# Side-chain recognition between a nanobody and an SCP2 domain-containing protein

The target was a bacterial SCP2 domain-containing protein.

Target sequence: MEFTALLSFLVSIFDGAAKTNENFKKFLMGHECAIVIKTKDNKLGKRFIFKGGQFSADDALSDFDAAMVWSDETTAFNGMKDGEEGIKRALQNHFVSIDGKVHDFTWFGAVLKFCTT

Starting nanobody, numbered sequentially along the chain: QLQLVESGGGLVQAGGSLRLSCTASGRTNTMGWFRQGPGKEREFVALISSKGNPTYYADSVKGRFTISRDNAKNTLYLQMNSLKSEDTAVYYCAALVSEEGETWFKIYWGKGTRVTVSS

Here is the predicted structure of the unmutated complex.
Amino acid sequence: MEFTALLSFLVSIFDGAAKTNENFKKFLMGHECAIVIKTKDNKLGKRFIFKGGQFSADDALSDFDAAMVWSDETTAFNGMKDGEEGIKRALQNHFVSIDGKVHDFTWFGAVLKFCTT
Amino acid sequence: QLQLVESGGGLVQAGGSLRLSCTASGRTNTMGWFRQGPGKEREFVALISSKGNPTYYADSVKGRFTISRDNAKNTLYLQMNSLKSEDTAVYYCAALVSEEGETWFKIYWGKGTRVTVSS
Repeated sequence: MEFTALLSFLVSIFDGAAKTNENFKKFLMGHECAIVIKTKDNKLGKRFIFKGGQFSADDALSDFDAAMVWSDETTAFNGMKDGEEGIKRALQNHFVSIDGKVHDFTWFGAVLKFCTT
Repeated sequence: QLQLVESGGGLVQAGGSLRLSCTASGRTNTMGWFRQGPGKEREFVALISSKGNPTYYADSVKGRFTISRDNAKNTLYLQMNSLKSEDTAVYYCAALVSEEGETWFKIYWGKGTRVTVSS
């Protein structure tokens, strides 16, 4: 519940910005990728798609350029709710791993910063 | 730890209006409202940037609901007009908080306030 609500919040932020902010659309033209944030059992997650200056999301958790893979729902929520420090701590404790192109998560962070400043 | 406290929920007749408030214990960035109806998943309602614009609404509430914030009071509002039975839900406040120099936000949720719309 809390993890899926958190992912829904992120989707809503990006979707809202993509529909209302022309500067965000121009920013999105700079890179294309598919990012997954999920639990390792593939039961919970979201795919974030940045393509052609547009954003979309779906539940196709196995097709991505990069994935953030959490050991379970509780560790995912507890890590992500605490921001950069929470994610860093989860990596150190092996509660999360990155699969694929790590620099795509640098892009994901930049997108999030754009939408919330 | 940031606390979010919702208020203003209650019983209201269809077609009526209600105003929800969410008071944060400190500064926030993007804030939003979510709701969870009986037997349903939590769904997005509206969000507002740290500066009060832009705003974004779920299609189901556009034209009827208005999100706003008063940063001097650390308070988020949701004005709900022309209420329908399908608006019956627990309404949750959500907030992102970023520290200077960080690229990710901390995410906080309130405990919710119940809105019941009677026919």

Nothing was measured in the laboratory: all structures and effects on binding were a model's predictions.

## The CDR3 loop and its base

K106->Y made no appreciable difference to predicted binding. The binder's lysine had rested against target D82, and tyrosine kept that contact while also reaching G83. The wider footprint brought no evident benefit, so the starting design remained the running best.

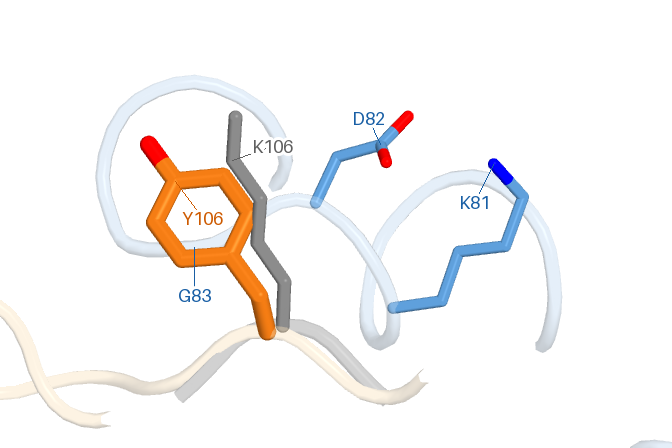
K106->Y beside target K81, D82 and G83, with the old side chain in gray, the new one in orange and target residues in blue. Throughout, dashed lines are the polar contacts of just the one model drawn; the text counts only contacts that most of the models share.

With A94->R, the binder was predicted to bind the target less readily. Both side chains lay against target F9, but binder F34 lost its contact with target S8. A long, charged residue probably fitted poorly beside the aromatic ring.

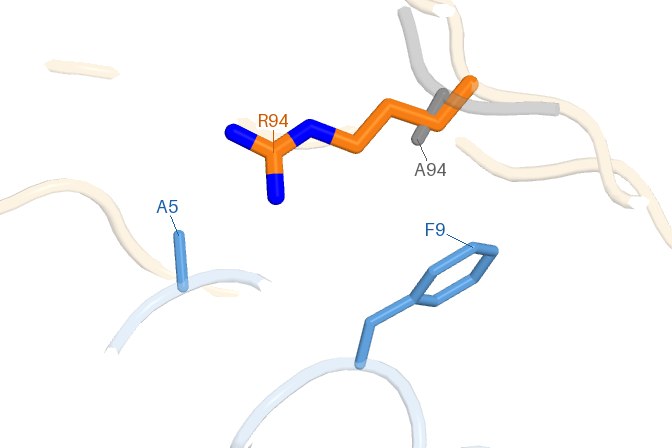
A94->R with target A5 and F9.

K106->R left modelled binding essentially unchanged. Arginine kept the packing against target D82 and added a salt bridge to it and a hydrogen bond to its backbone. The cost of drawing charged groups away from water may have offset these bonds.

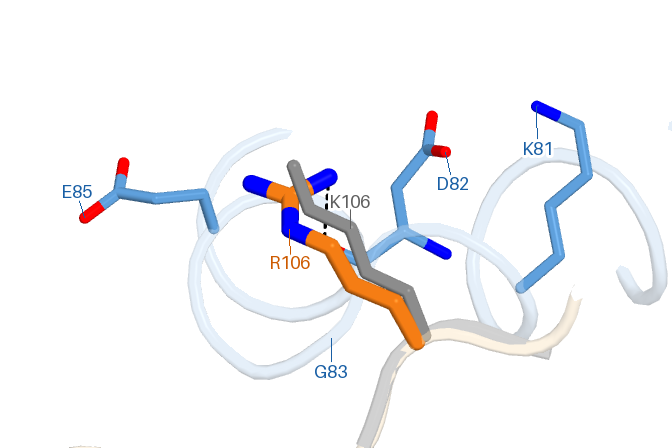
K106->R with target K81, D82, G83 and E85.

When T103->S was examined, computed binding was about the same. Either residue hydrogen-bonded to target E84 through the binder's backbone, which suggested why threonine's methyl group was dispensable.

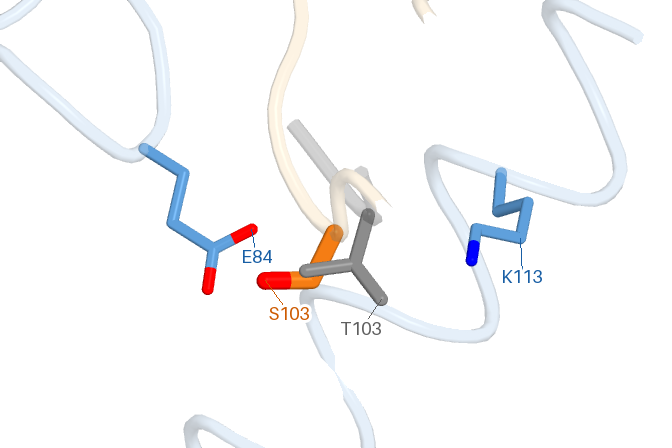
T103->S with target E84 and K113.

Carrying L96->F, the binder was expected to bind worse than the running best. Leucine had touched target F9 and I13, whereas phenylalanine met only F9, and binder Y56 lost its hydrogen bond to target D15. The larger ring may have disturbed how the binder sat along this helix.

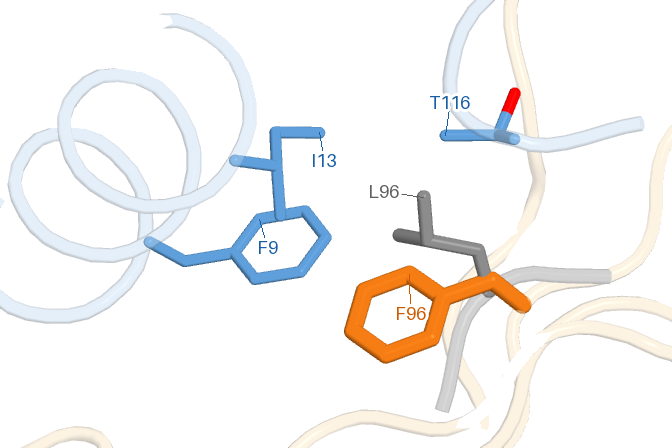
L96->F with target F9, I13 and T116.

E102->Y made predicted binding no different. Tyrosine preserved the backbone hydrogen bond to target K113, lay against E84 and E85, and hydrogen-bonded to E85. Removing a negative charge near this acidic pair was chemically reasonable, and the contacts did not explain the absence of a gain.

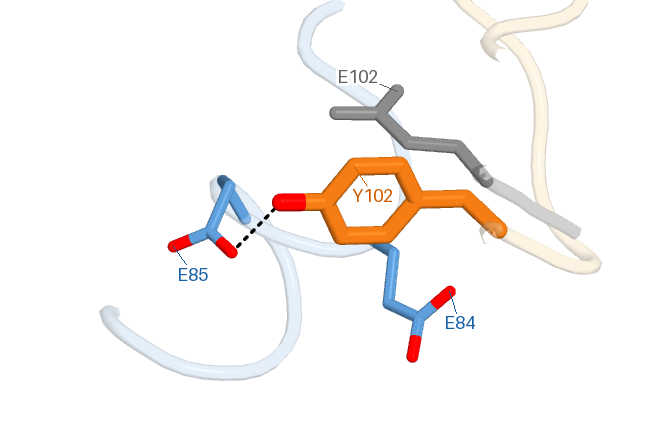
E102->Y with target E84 and E85.

With L96->V, the binder bound the target more readily in the model, and this candidate became the running best. Valine kept target F9 and exchanged I13 for T116, while binder L47 gained contact with F9 and binder F105 with I13. Given the result with phenylalanine, a compact hydrophobic residue seemed to let its neighbours settle against the helix.

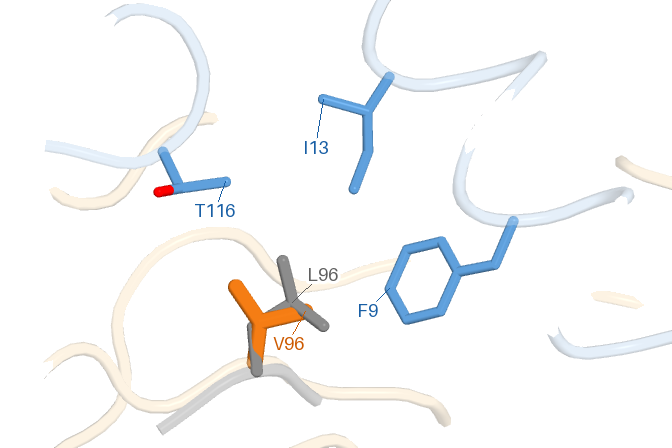
L96->V with target F9, I13 and T116.

## CDR1 and the target's C-terminus

N29->S weakened predicted binding to the target. Asparagine had only grazed target T116 and T117, whereas serine packed against T116 and hydrogen-bonded to its backbone. These closer contacts did not account for the loss, and asparagine was retained.

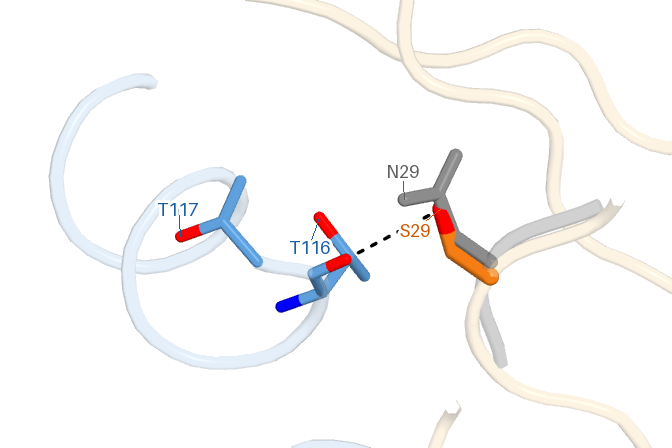
N29->S with target T116 and T117.

T30->N was examined next, and computed binding was largely unaffected. Threonine had made glancing contact with target I13, C115 and T116. Asparagine formed a hydrogen bond to the C115 backbone, perhaps merely replacing one with water, and the substitution was not kept.

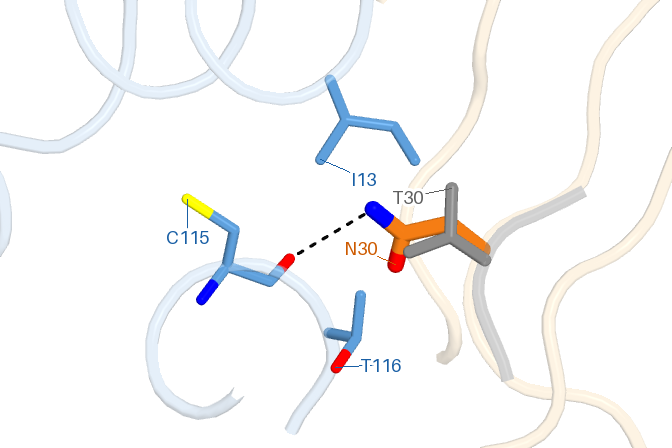
T30->N with target I13, C115 and T116.

Carrying T30->P, the binder was predicted to bind far worse than the running best. Proline rested against target T116, but binder W104 parted from target F105, and the binder's own F105 from target I13. Since asparagine was tolerated, proline's restricted backbone and missing amide hydrogen were plausible causes.

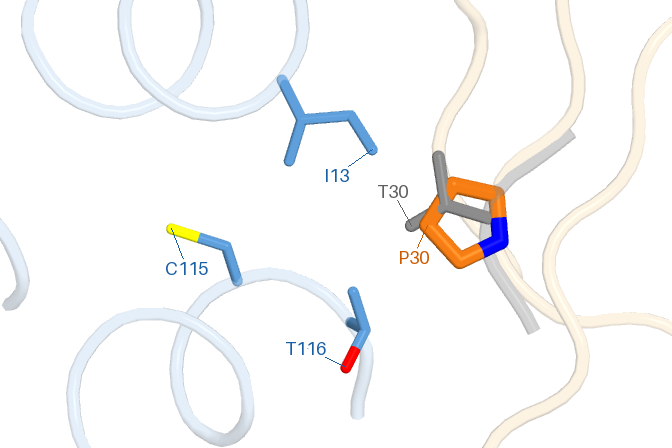
T30->P with target I13, C115 and T116.

## The hydrophobic surfaces around target F9 and F108

A94->L made modelled binding weaker. Leucine, like alanine, contacted target F9, but farther along that helix binder Y56 lost its hydrogen bond to target K19 and binder P54 lost touch with target T20. A charged and a nonpolar replacement had now both fared worse, pointing to size as the likely constraint.

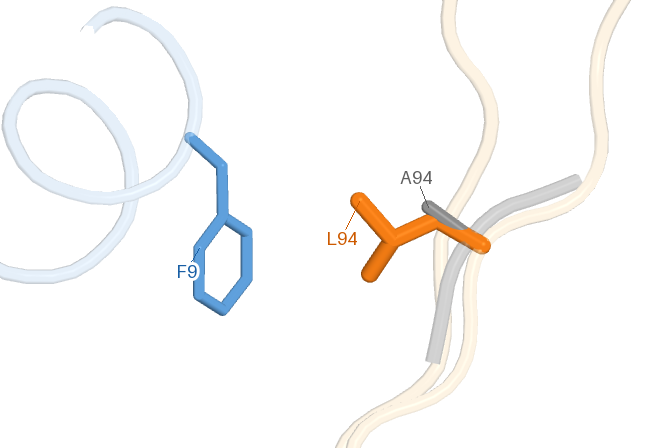
A94->L with target F9.

With W104->L, the binder was expected to bind less readily. Tryptophan had reached target M68, G83, E84, I87, F105, F108 and L112, of which leucine retained only G83 and E84. The smaller side chain apparently could not fill the hydrophobic pocket that the indole ring had occupied.

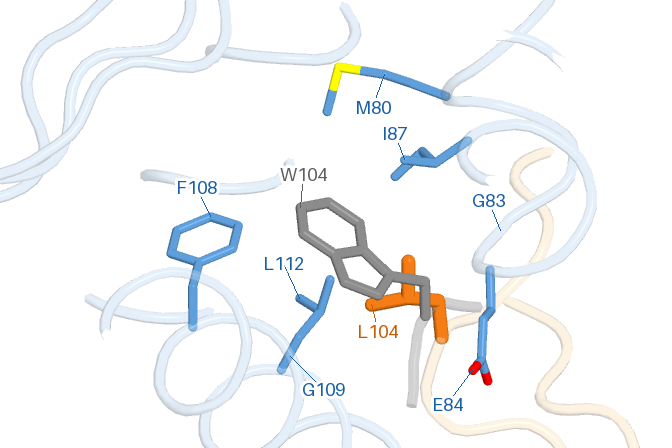
W104->L with target M80, G83, E84, I87, F108, G109 and L112.

I107->V left predicted binding much as it was. Valine gave up target L6 but kept both the packing against F9 and the backbone-to-backbone hydrogen bond with K81, which appeared sufficient. The running best still carried L96->V alone.

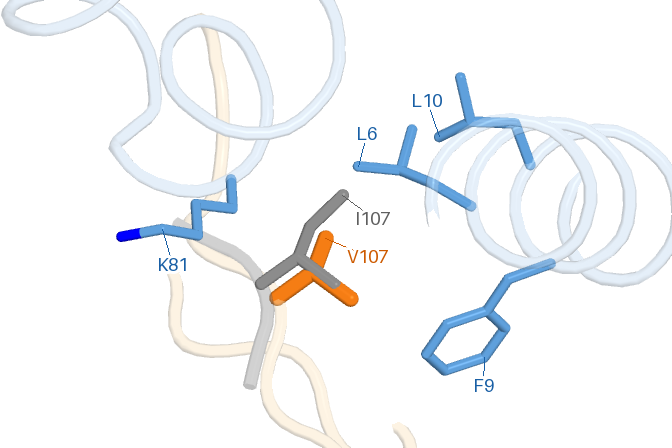
I107->V with target L6, F9, L10 and K81.

## CDR2 and the end of the target's first helix

When P54->R was examined, computed binding was enhanced, and the substitution joined L96->V in the running best. Proline had contacted target T20, while arginine extended to N21 as well. A long, polar side chain may have suited this helix end, although no salt bridge appeared and a freer backbone could also have helped.

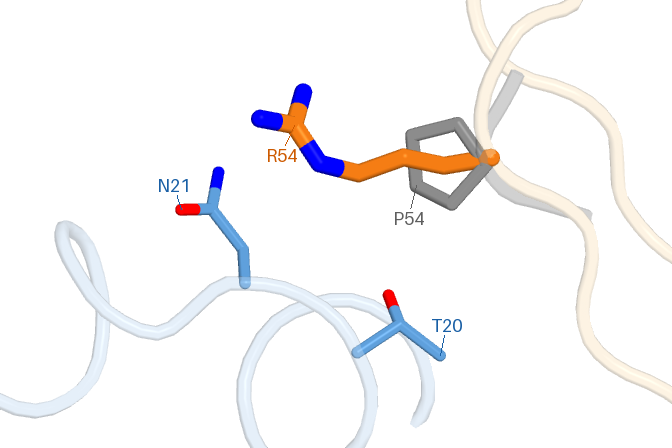
P54->R with target T20 and N21.

## The middle of CDR3

Carrying G101->H, the binder was predicted to bind like the running best. Histidine, like glycine, scarcely reached target E84 and K113, so its ring probably had little to engage. Binder E100 and E102 gained backbone hydrogen bonds to K113 without evident benefit, and glycine stayed.

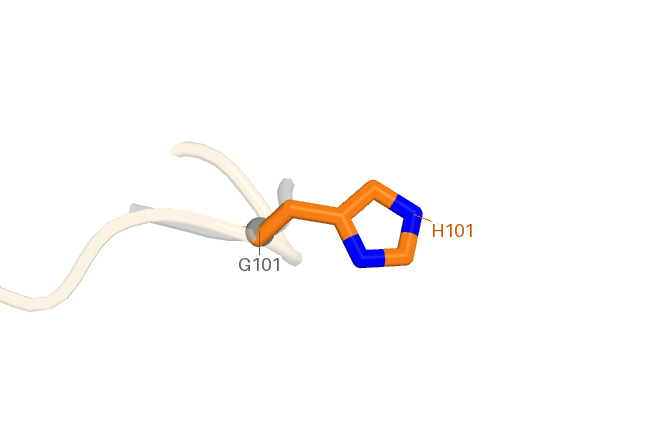
G101->H, with no target residue close enough to be drawn.

F105->P in the binder made predicted binding stronger and was carried forward. Phenylalanine had touched target L10, I13, L112 and T116, while proline kept only L112. However, binder S98 gained a hydrogen bond to target T116, the backbone of binder E102 bonded to target K113, and binder W104 regained target F105. Proline may have held the loop in a shape that served these neighbours, outweighing the lost packing.

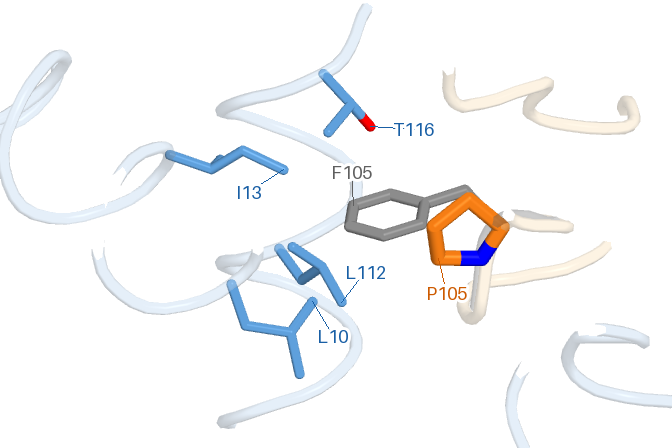
Binder F105->P with target L10, I13, L112 and T116.

With K106->Y placed beside the new proline, the binder bound about as before in the model. Tyrosine again added target G83 to lysine's contact with D82, and binder P105 formed a backbone-to-backbone hydrogen bond with G83. Extra contacts along this edge again seemed to matter little, and lysine was retained.

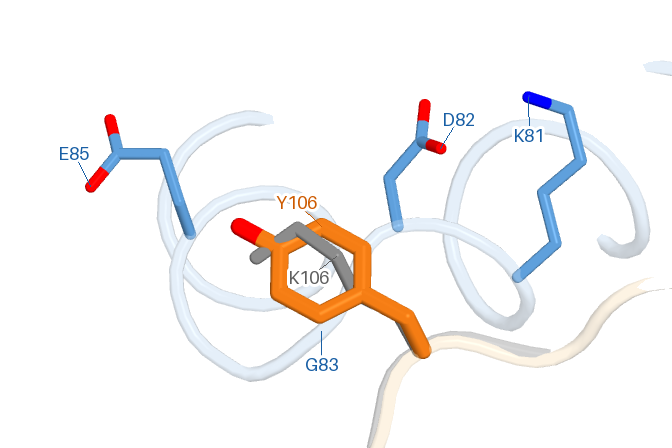
K106->Y with target K81, D82, G83 and E85.

## The interface as a whole

The best design overall combined P54->R, L96->V and F105->P, and its predicted binding was far better than that of the starting nanobody.

Final sequence: QLQLVESGGGLVQAGGSLRLSCTASGRTNTMGWFRQGPGKEREFVALISSKGNRTYYADSVKGRFTISRDNAKNTLYLQMNSLKSEDTAVYYCAAVVSEEGETWPKIYWGKGTRVTVSS

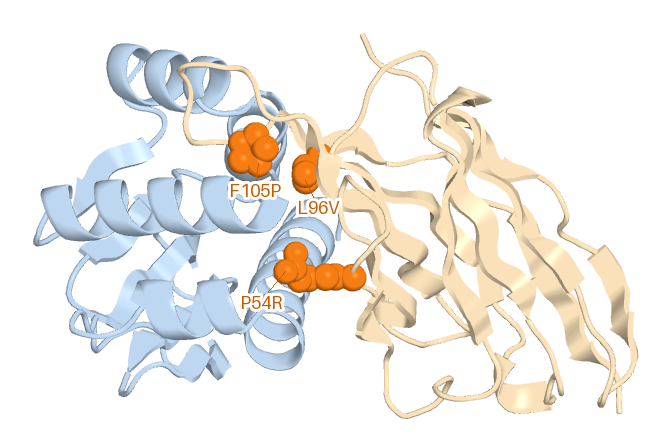
The final complex, with the target in pale blue, the binder in pale orange and the side chains that differ from the start as orange spheres.

The predictions favored a closely fitted hydrophobic surface around target F9, supplied by binder L47, A94, V96, I107 and W109. Compact side chains did best at two of these positions, alanine at 94 and valine at 96, while 107 accepted either isoleucine or valine. The pocket lined by target M68, I87, F105, F108 and L112 instead favored a large aromatic residue, tryptophan, at binder position 104, with proline beside it at 105.

Around this core, arginine was preferred to proline at binder position 54, facing target T20 and N21. Binder Y56 hydrogen-bonded to target D15, and the CDR3 backbone to target K81, E84 and K113, although the value of these bonds was not tested separately. The substitutions tried at binder positions 101, 102, 103 and 106 made little predicted difference, even when they added a hydrogen bond or salt bridge.

In the binder, the predictions argued against bulky residues at 94, phenylalanine at 96, shrinking W104 to leucine, serine at 29 and, most strongly, proline at 30.